# Variants of a minibinder against a Veillonellaceae isochorismatase-like protein

The binder covered a mixed surface on its target, an isochorismatase-like domain-containing protein from Veillonellaceae: a helical patch rich in leucine and proline, stretches of exposed strand backbone, and scattered charged side chains. The 85-residue minibinder met this surface mainly through helices 3 and 4, with some help from helix 2.

Target sequence: MPQAYLLFNMQRHILSSRTDAPSLLQTIEKAIVAEKRNPTIATDLFFIHHIPQYIASSEADTLYQTTYGIHPSLLPYSLLSSTIYTGTVGCPDLLVEMKEYSRIICMGLFLDTHILMNSLALKTQFPQKEICILDKGCASTVPQIQKPTYEILSACHITIFSTTSST

Starting binder sequence: MRGVRRFFDPDFIREIKDAFRDALGGDEELAEIIAMRFLKQQKYGILRARREGRYRGSSPRPFYPLIRAEVRKKVRERRRQAAYV

Here is the predicted structure of the unmutated complex.
Amino acid sequence: MPQAYLLFNMQRHILSSRTDAPSLLQTIEKAIVAEKRNPTIATDLFFIHHIPQYIASSEADTLYQTTYGIHPSLLPYSLLSSTIYTGTVGCPDLLVEMKEYSRIICMGLFLDTHILMNSLALKTQFPQKEICILDKGCASTVPQIQKPTYEILSACHITIFSTTSST
Amino acid sequence: MRGVRRFFDPDFIREIKDAFRDALGGDEELAEIIAMRFLKQQKYGILRARREGRYRGSSPRPFYPLIRAEVRKKVRERRRQAAYV
Repeated sequence: MPQAYLLFNMQRHILSSRTDAPSLLQTIEKAIVAEKRNPTIATDLFFIHHIPQYIASSEADTLYQTTYGIHPSLLPYSLLSSTIYTGTVGCPDLLVEMKEYSRIICMGLFLDTHILMNSLALKTQFPQKEICILDKGCASTVPQIQKPTYEILSACHITIFSTTSST
Repeated sequence: MRGVRRFFDPDFIREIKDAFRDALGGDEELAEIIAMRFLKQQKYGILRARREGRYRGSSPRPFYPLIRAEVRKKVRERRRQAAYV
């Protein structure tokens, strides 16, 4: 059965100010490239982008491609991906778009907000799916919240996925 | 990768790799990775259509125009984003 990678908020305007962006981008890129070498699994790639709801429709396409667009380091992988837009932390469209996947691996920003909320929503809707977080492929809003967030996710049966795991 | 090469015509695979190589500024190695991964996604989409009864044939060739259209769409979108970097 197919799996999905969900890349939350890997957007130019969010990452441009972060000192951990190079490390985060490297981990995510390695995970994307490593999947190519596993012939038994087909992975679909989704960028989940937060866009302010007040943007006028006439300007939306330009802003989606510039300020709110995919970070340049990941832009080549747009050729493998779909983008889902949300104006809120939760992304209700995921409940529709993720129906066909047996395994969902979340990464990006932020572990304690967008990833927490949407991974729990996915687990609630699809209790039989394997919902995972890519270890070292996520950043928290502040460093001290990371460990408690992982503890909450683990208690809710969300798996912490390592790139060294087989599958 | 090997499954992709047995599923699609060699000329079609080369066509897709060439389109992505051009879009990626001539990066042959990255174009190979991305094109083969993209075609793997397309293969599984076709196989799903067969399982669900939406396609009764065995050949991927009826899907080539749709795959070409998808490639053009993705390349255009990427070029727009690259122009604003």

Every structure and binding outcome described here was predicted by computation, and none was measured. Each trial was built on and compared with the best design up to that point, called the template.

## Trial 1: M1A/I34M/R37F

Binder Met1 had no stable contact, while Ile34 in helix 3 sat against target Pro76, Tyr77, Leu79 and Leu80. Binder Arg37 paired with target Glu35, touched Leu80 and hydrogen-bonded to the Ile32 backbone.

With M1A/I34M/R37F in place, predicted binding fell sharply, and no reliable complex emerged. The two interface changes were the likelier causes, but their effects could not be separated.

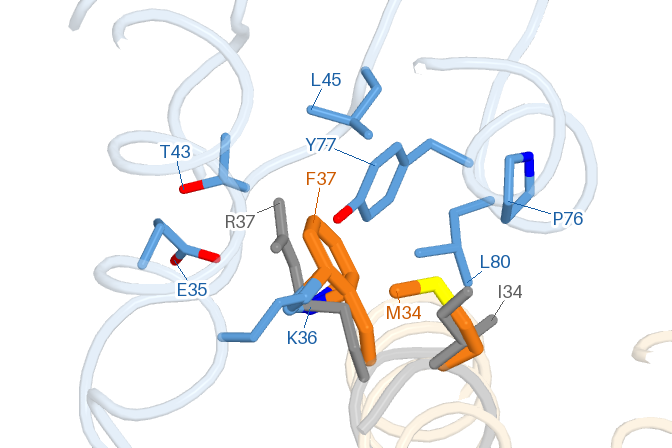
R37F and I34M, with old side chains in gray and new ones in orange, near target Glu35, Pro76, Tyr77 and Leu80 in blue. Dashes in these pictures mark polar contacts in a single prediction; the discussion ignores those that don't recur across predictions.

## Trial 2: Y44F

Tyr44, in binder helix 3, rested on target Ala42. The Y44F variant outperformed the template in predicted binding and replaced it.

Phe44 touched target Thr40 as well as Ala42. Elsewhere, binder Ile33 gained target Val33, and binder Lys40 left Ala42. Removing the hydroxyl probably let the ring settle against these small residues without burying a polar group.

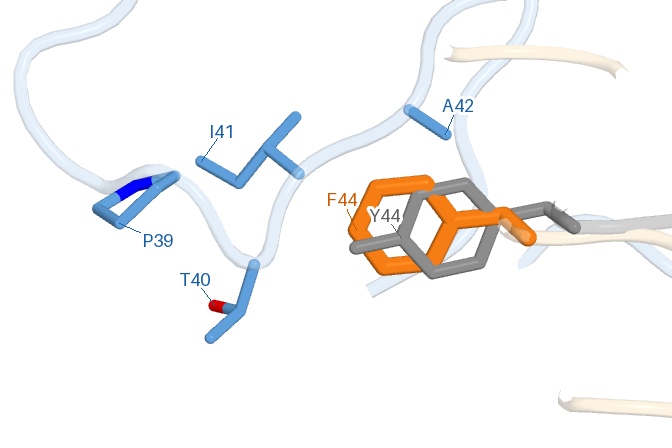
Y44F beside target Thr40 and Ala42.

## Trial 3: Q81S

Gln81, in binder helix 4, lay against target Gln65, Ile70 and Leu75, and its backbone hydrogen-bonded to target Arg12. Adding Q81S was expected to make binding weaker.

Ser81 retained only Leu75, and binder Leu30 and Ile33 lost target Tyr77 and Val33, respectively. Serine was probably too short to span the site.

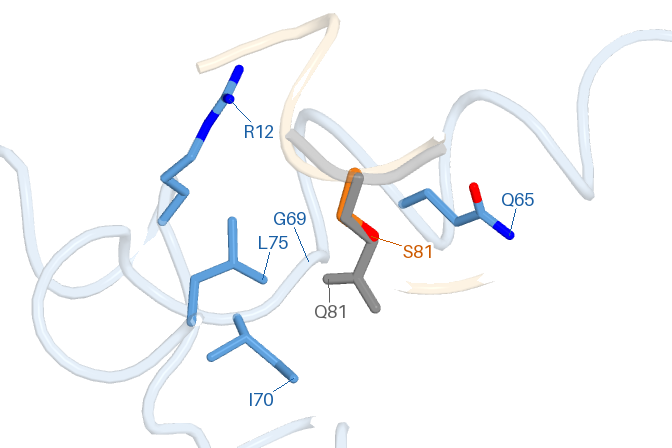
Q81S with target Arg12, Gln65, Ile70 and Leu75.

## Trial 4: Q41R/A82L/V85R

Binder Gln41, in helix 3, hydrogen-bonded to the backbone of target Thr43 and Leu80. Near the binder's C-terminus, Ala82 grazed target Leu75 and Val85 grazed target Arg12.

With Q41R/A82L/V85R in place, computed binding dropped steeply, and the binder could not be placed with confidence. Glutamine can both donate and accept hydrogen bonds, whereas arginine's side chain only donates, so Q41R may have broken the bridge. The other changes could also have contributed.

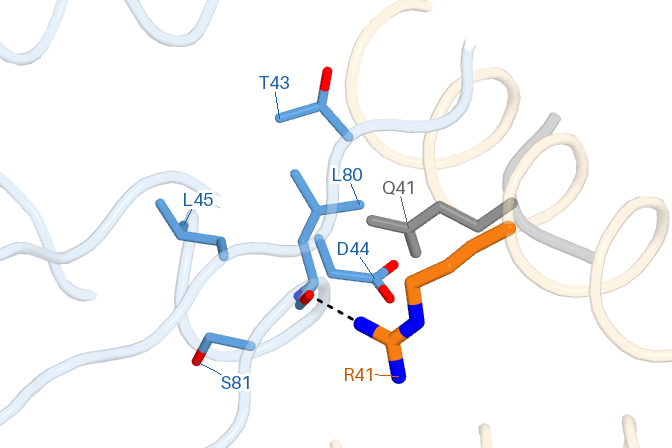
Q41R near target Thr43, Asp44 and Leu80.

## Trial 5: I34Q/K40F/V75L

Binder Ile34 covered the hydrophobic patch around target Pro76 and Leu80. Binder Lys40 hydrogen-bonded to the backbone of target Ile41, and binder Val75 brushed target Leu79.

The I34Q/K40F/V75L variant greatly underperformed the template in modelled binding and had no dependable bound arrangement. A polar amide on the hydrophobic patch was a plausible cause, though it was not tested alone.

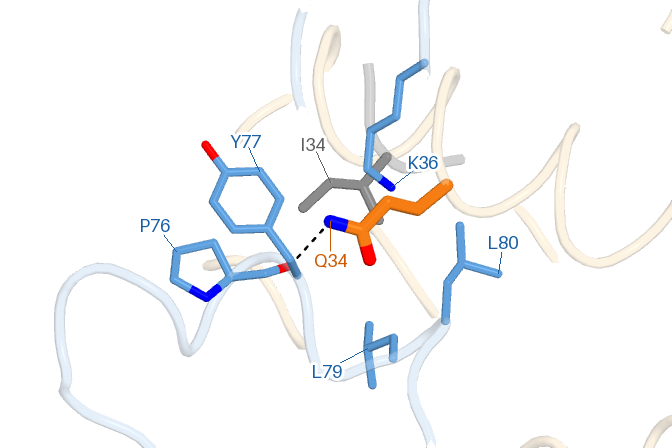
I34Q facing target Pro76, Tyr77, Leu79 and Leu80.

## Trial 6: M36Y/G45R/R78Y

Met36 and Gly45, in binder helix 3, had no lasting contacts, while Arg78 in helix 4 lay on target Leu75 and Leu79. Adding M36Y/G45R/R78Y was predicted to make binding much tighter, and this variant became the template.

Binder Arg45 formed a salt bridge with target Asp44, and Tyr78 covered target Pro76 along with both leucines. Binder Tyr36 found no steady partner. The new charge pair and an aromatic ring on nonpolar surface may both have helped, but neither was isolated.

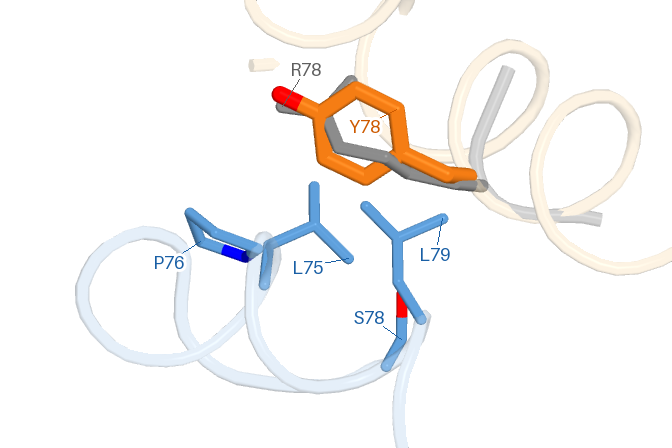
R78Y against target Leu75, Pro76 and Leu79.

## Trial 7: F38N/K74R/R80K

Binder Phe38, in helix 3, lightly touched target Leu79 and Leu80. In helix 4, Lys74 rested on target Leu79 and hydrogen-bonded to the Ser81 backbone, while binder Arg80 paired with target Asp61.

With F38N/K74R/R80K in place, predicted binding fell a long way. Asn38 bonded to the backbone of target Leu79 and touched Leu80, and binder Lys80 kept the salt bridge. Binder Arg74 contacted both leucines but lost the Ser81 bond. That loss, or removal of the Phe38 ring, may have mattered, though the contacts did not clearly explain so large a drop.

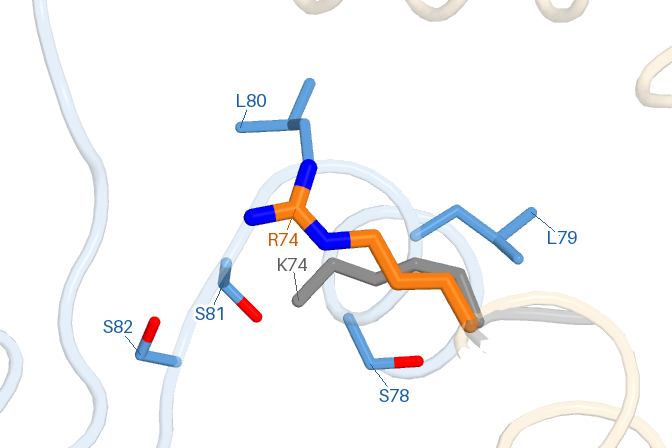
K74R beside target Leu79, Leu80 and Ser81.

## Trial 8: L24K

Leu24, in binder helix 2, nestled against target Pro76 and Leu79. The L24K variant's computed binding trailed the template's by a wide margin.

No trustworthy complex was obtained. Lysine would probably have buried an unpaired charge on the hydrophobic patch.

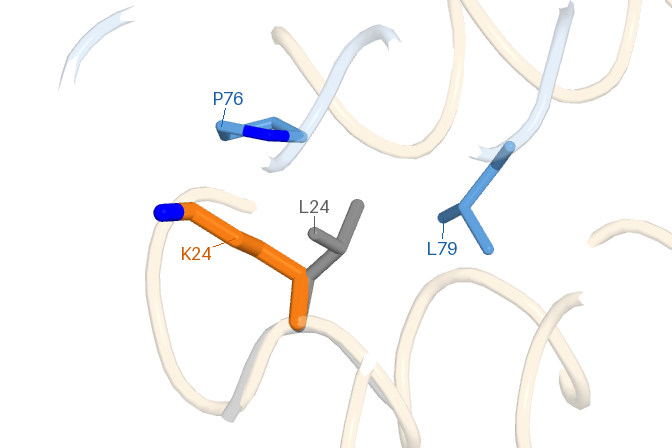
L24K next to target Pro76 and Leu79.

## Trial 9: G57R/R76A/Q81R

Binder Gly57, in a loop, and Arg76, in helix 4, had no regular contacts. Binder Gln81 touched target Gln65 and Leu75 and made its backbone bond to Arg12. Adding G57R/R76A/Q81R was expected to leave binding about the same, so the template was kept.

Arg81 preserved those contacts, reached target Ile70 and hydrogen-bonded to Gln65 and Thr83. A long polar side chain seemed acceptable here, although the extra bonds brought no evident benefit.

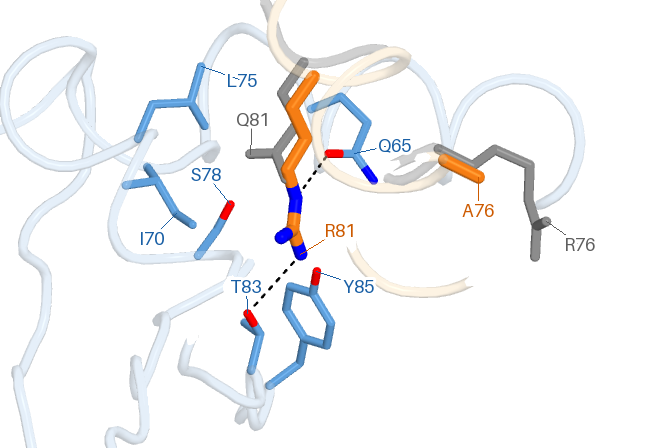
Q81R and R76A with target Gln65, Ile70, Leu75 and Thr83.

## Trial 10: K40Y/Y78W/Q81N

Binder Lys40 touched target Pro39 and bonded to the Ile41 backbone. Binder Tyr78 covered target Leu75, Pro76 and Leu79, and binder Gln81 engaged target Arg12, Gln65 and Leu75.

With K40Y/Y78W/Q81N in place, modelled binding declined severely. Trp78 kept the same partners, while Tyr40 lay on target Ile41 and Ala42 without the hydrogen bond. Asn81 held only target Leu75, and binder Arg80 lost its salt bridge. Shortening position 81 probably contributed, as it echoed Q81S.

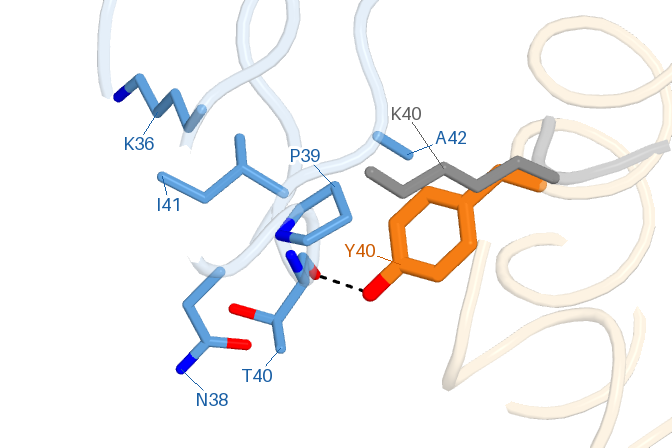
K40Y near target Pro39, Ile41 and Ala42.

## Trial 11: I33V/I34L/V85E

Binder Ile33 skimmed target Val33, binder Ile34 occupied the hydrophobic patch, and the terminal Val85 touched target Pro72. The I33V/I34L/V85E variant roughly paralleled the template in predicted binding and was not adopted.

Val33 of the binder had no stable contact, and Leu34 kept target Pro76, Tyr77 and Leu80 but not Leu79. Binder Glu85 added a salt bridge with target Arg12, while binder Tyr84 traded its hydrogen bond to that arginine for packing. Gains and losses may have cancelled.

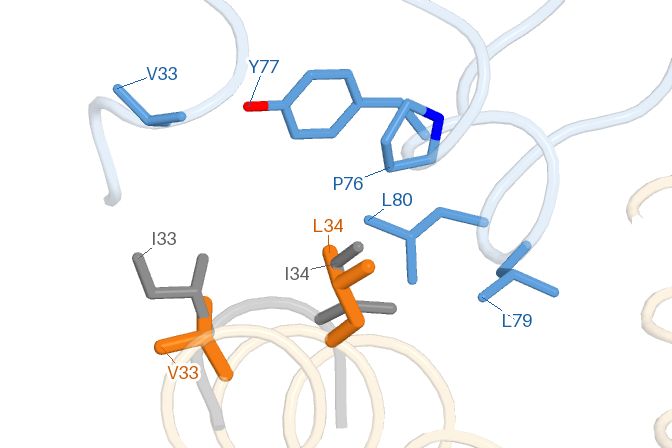
I34L and I33V with target Val33, Pro76, Tyr77 and Leu80.

## Trial 12: I33V

Binder Ile33 made only glancing contact with target Val33. Adding I33V alone was predicted to make little difference to binding, and the template stayed.

The valine just reached target Lys36, suggesting a peripheral position where one methyl group mattered little.

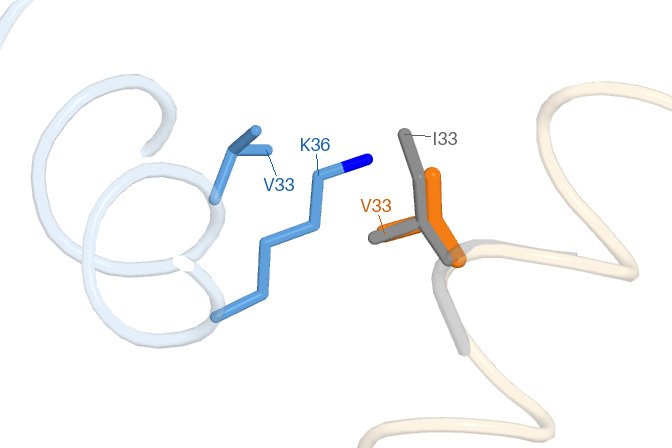
I33V near target Val33 and Lys36.

## Trial 13: F38V/Q81L/Y84E

Binder Phe38 grazed target Leu79 and Leu80. In helix 4, Gln81 touched target Gln65 and Leu75, Tyr84 touched target Thr66, and both bonded through their backbones to target Arg12.

With F38V/Q81L/Y84E in place, computed binding fell. Val38 met target Leu80, and Leu81 and Glu84 kept the earlier packing, but both Arg12 bonds disappeared, as did the salt bridges of binder Arg45 and Arg80. These polar losses may explain the decline, which could not be assigned to one change.

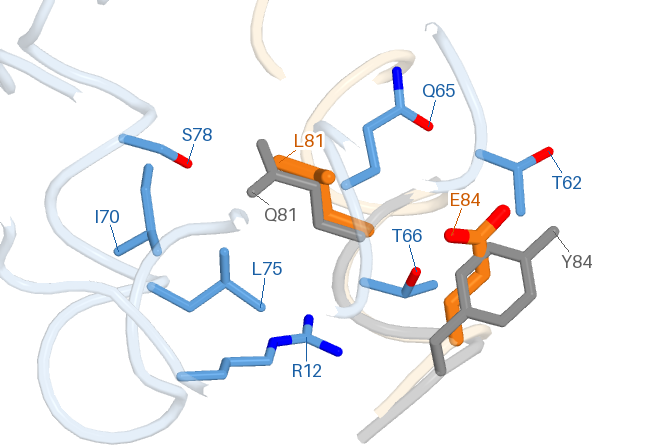
Q81L and Y84E with target Arg12, Gln65, Thr66 and Leu75.

## Trial 14: R37L

Arg37, in binder helix 3, hydrogen-bonded to the backbone of target Ile32 and touched Leu80. The R37L variant surpassed the template in predicted binding and took its place.

Leu37 lay against target Glu35, Lys36 and Leu80, while binder Lys40 lost target Pro39. A compact aliphatic group probably suited Leu80 and the nonpolar parts of the two charged residues. The bulkier phenylalanine had fared poorly here, but only alongside other changes.

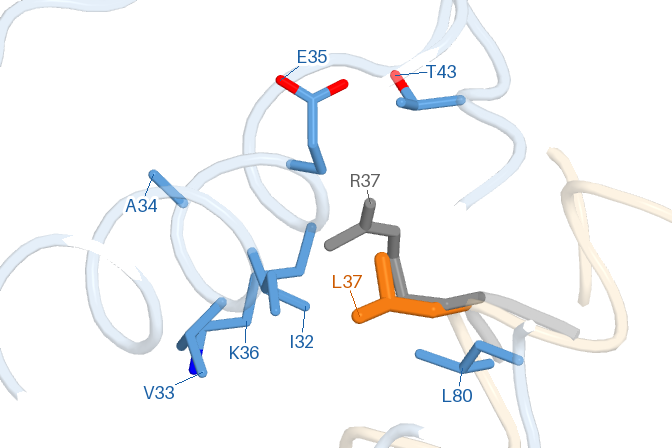
R37L among target Ile32, Glu35, Lys36 and Leu80.

## Trial 15: K40L

Binder Lys40 now hydrogen-bonded to the backbone of target Glu35, Asn38 and Ile41 and rested on Ile41 and Ala42. Adding K40L was expected to leave binding essentially unchanged, and the template was retained.

Leu40 touched only target Pro39, and binder Arg80 gained target Gln65. The lysine's hydrogen bonds may have done little more than repay the cost of removing it from water.

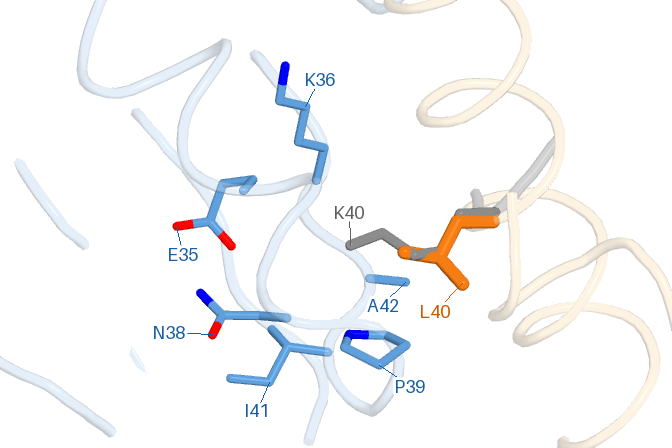
K40L beside target Glu35, Asn38, Pro39 and Ile41.

## The design with M36Y/R37L/Y44F/G45R/R78Y

The best design came from trial 14 and also carried the changes from trials 2 and 6. Its predicted binding was far better than that of the starting design, and its interface was modelled with confidence.

Final binder sequence: MRGVRRFFDPDFIREIKDAFRDALGGDEELAEIIAYLFLKQQKFRILRARREGRYRGSSPRPFYPLIRAEVRKKVREYRRQAAYV

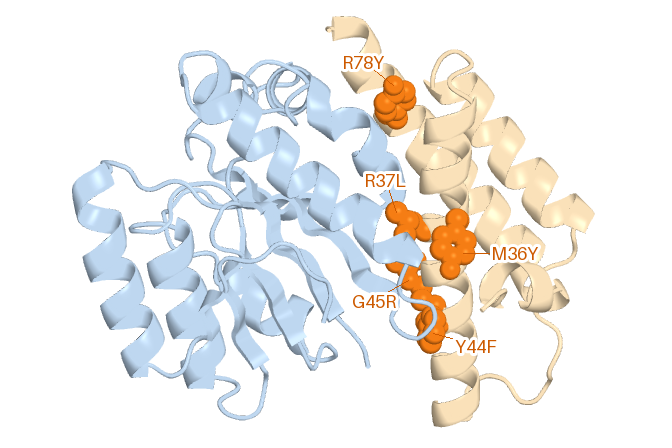
The whole final complex, with the target in pale blue, the binder in pale orange and side chains that differ from the start as orange spheres.

## What this target wants from a binder

The predictions favored nonpolar cover for target Leu75, Pro76, Tyr77, Leu79 and Leu80, supplied by binder Phe20, Leu24, Leu30, Ile34, Leu37 and Tyr78. Single changes supported leucine over lysine at binder position 24, leucine over arginine at 37, and phenylalanine over tyrosine at 44, beside target Thr40 and Ala42.

Around that patch, the favored design bonded to target backbone through Gln41 and Lys74, and paired Arg45 and Arg48 with target Asp44 and Glu100, although none of these was tested alone. Binder position 81 appeared to prefer a long polar side chain, glutamine or arginine, that reached target Gln65. Valine at 33 and leucine at 40 were tolerated.

The predictions most directly disfavored lysine at binder position 24 and serine at 81. Combined changes also cast doubt on glutamine or methionine at 34, aromatic rings at 37 or 40, smaller residues at 38, and arginine at 41 or 74.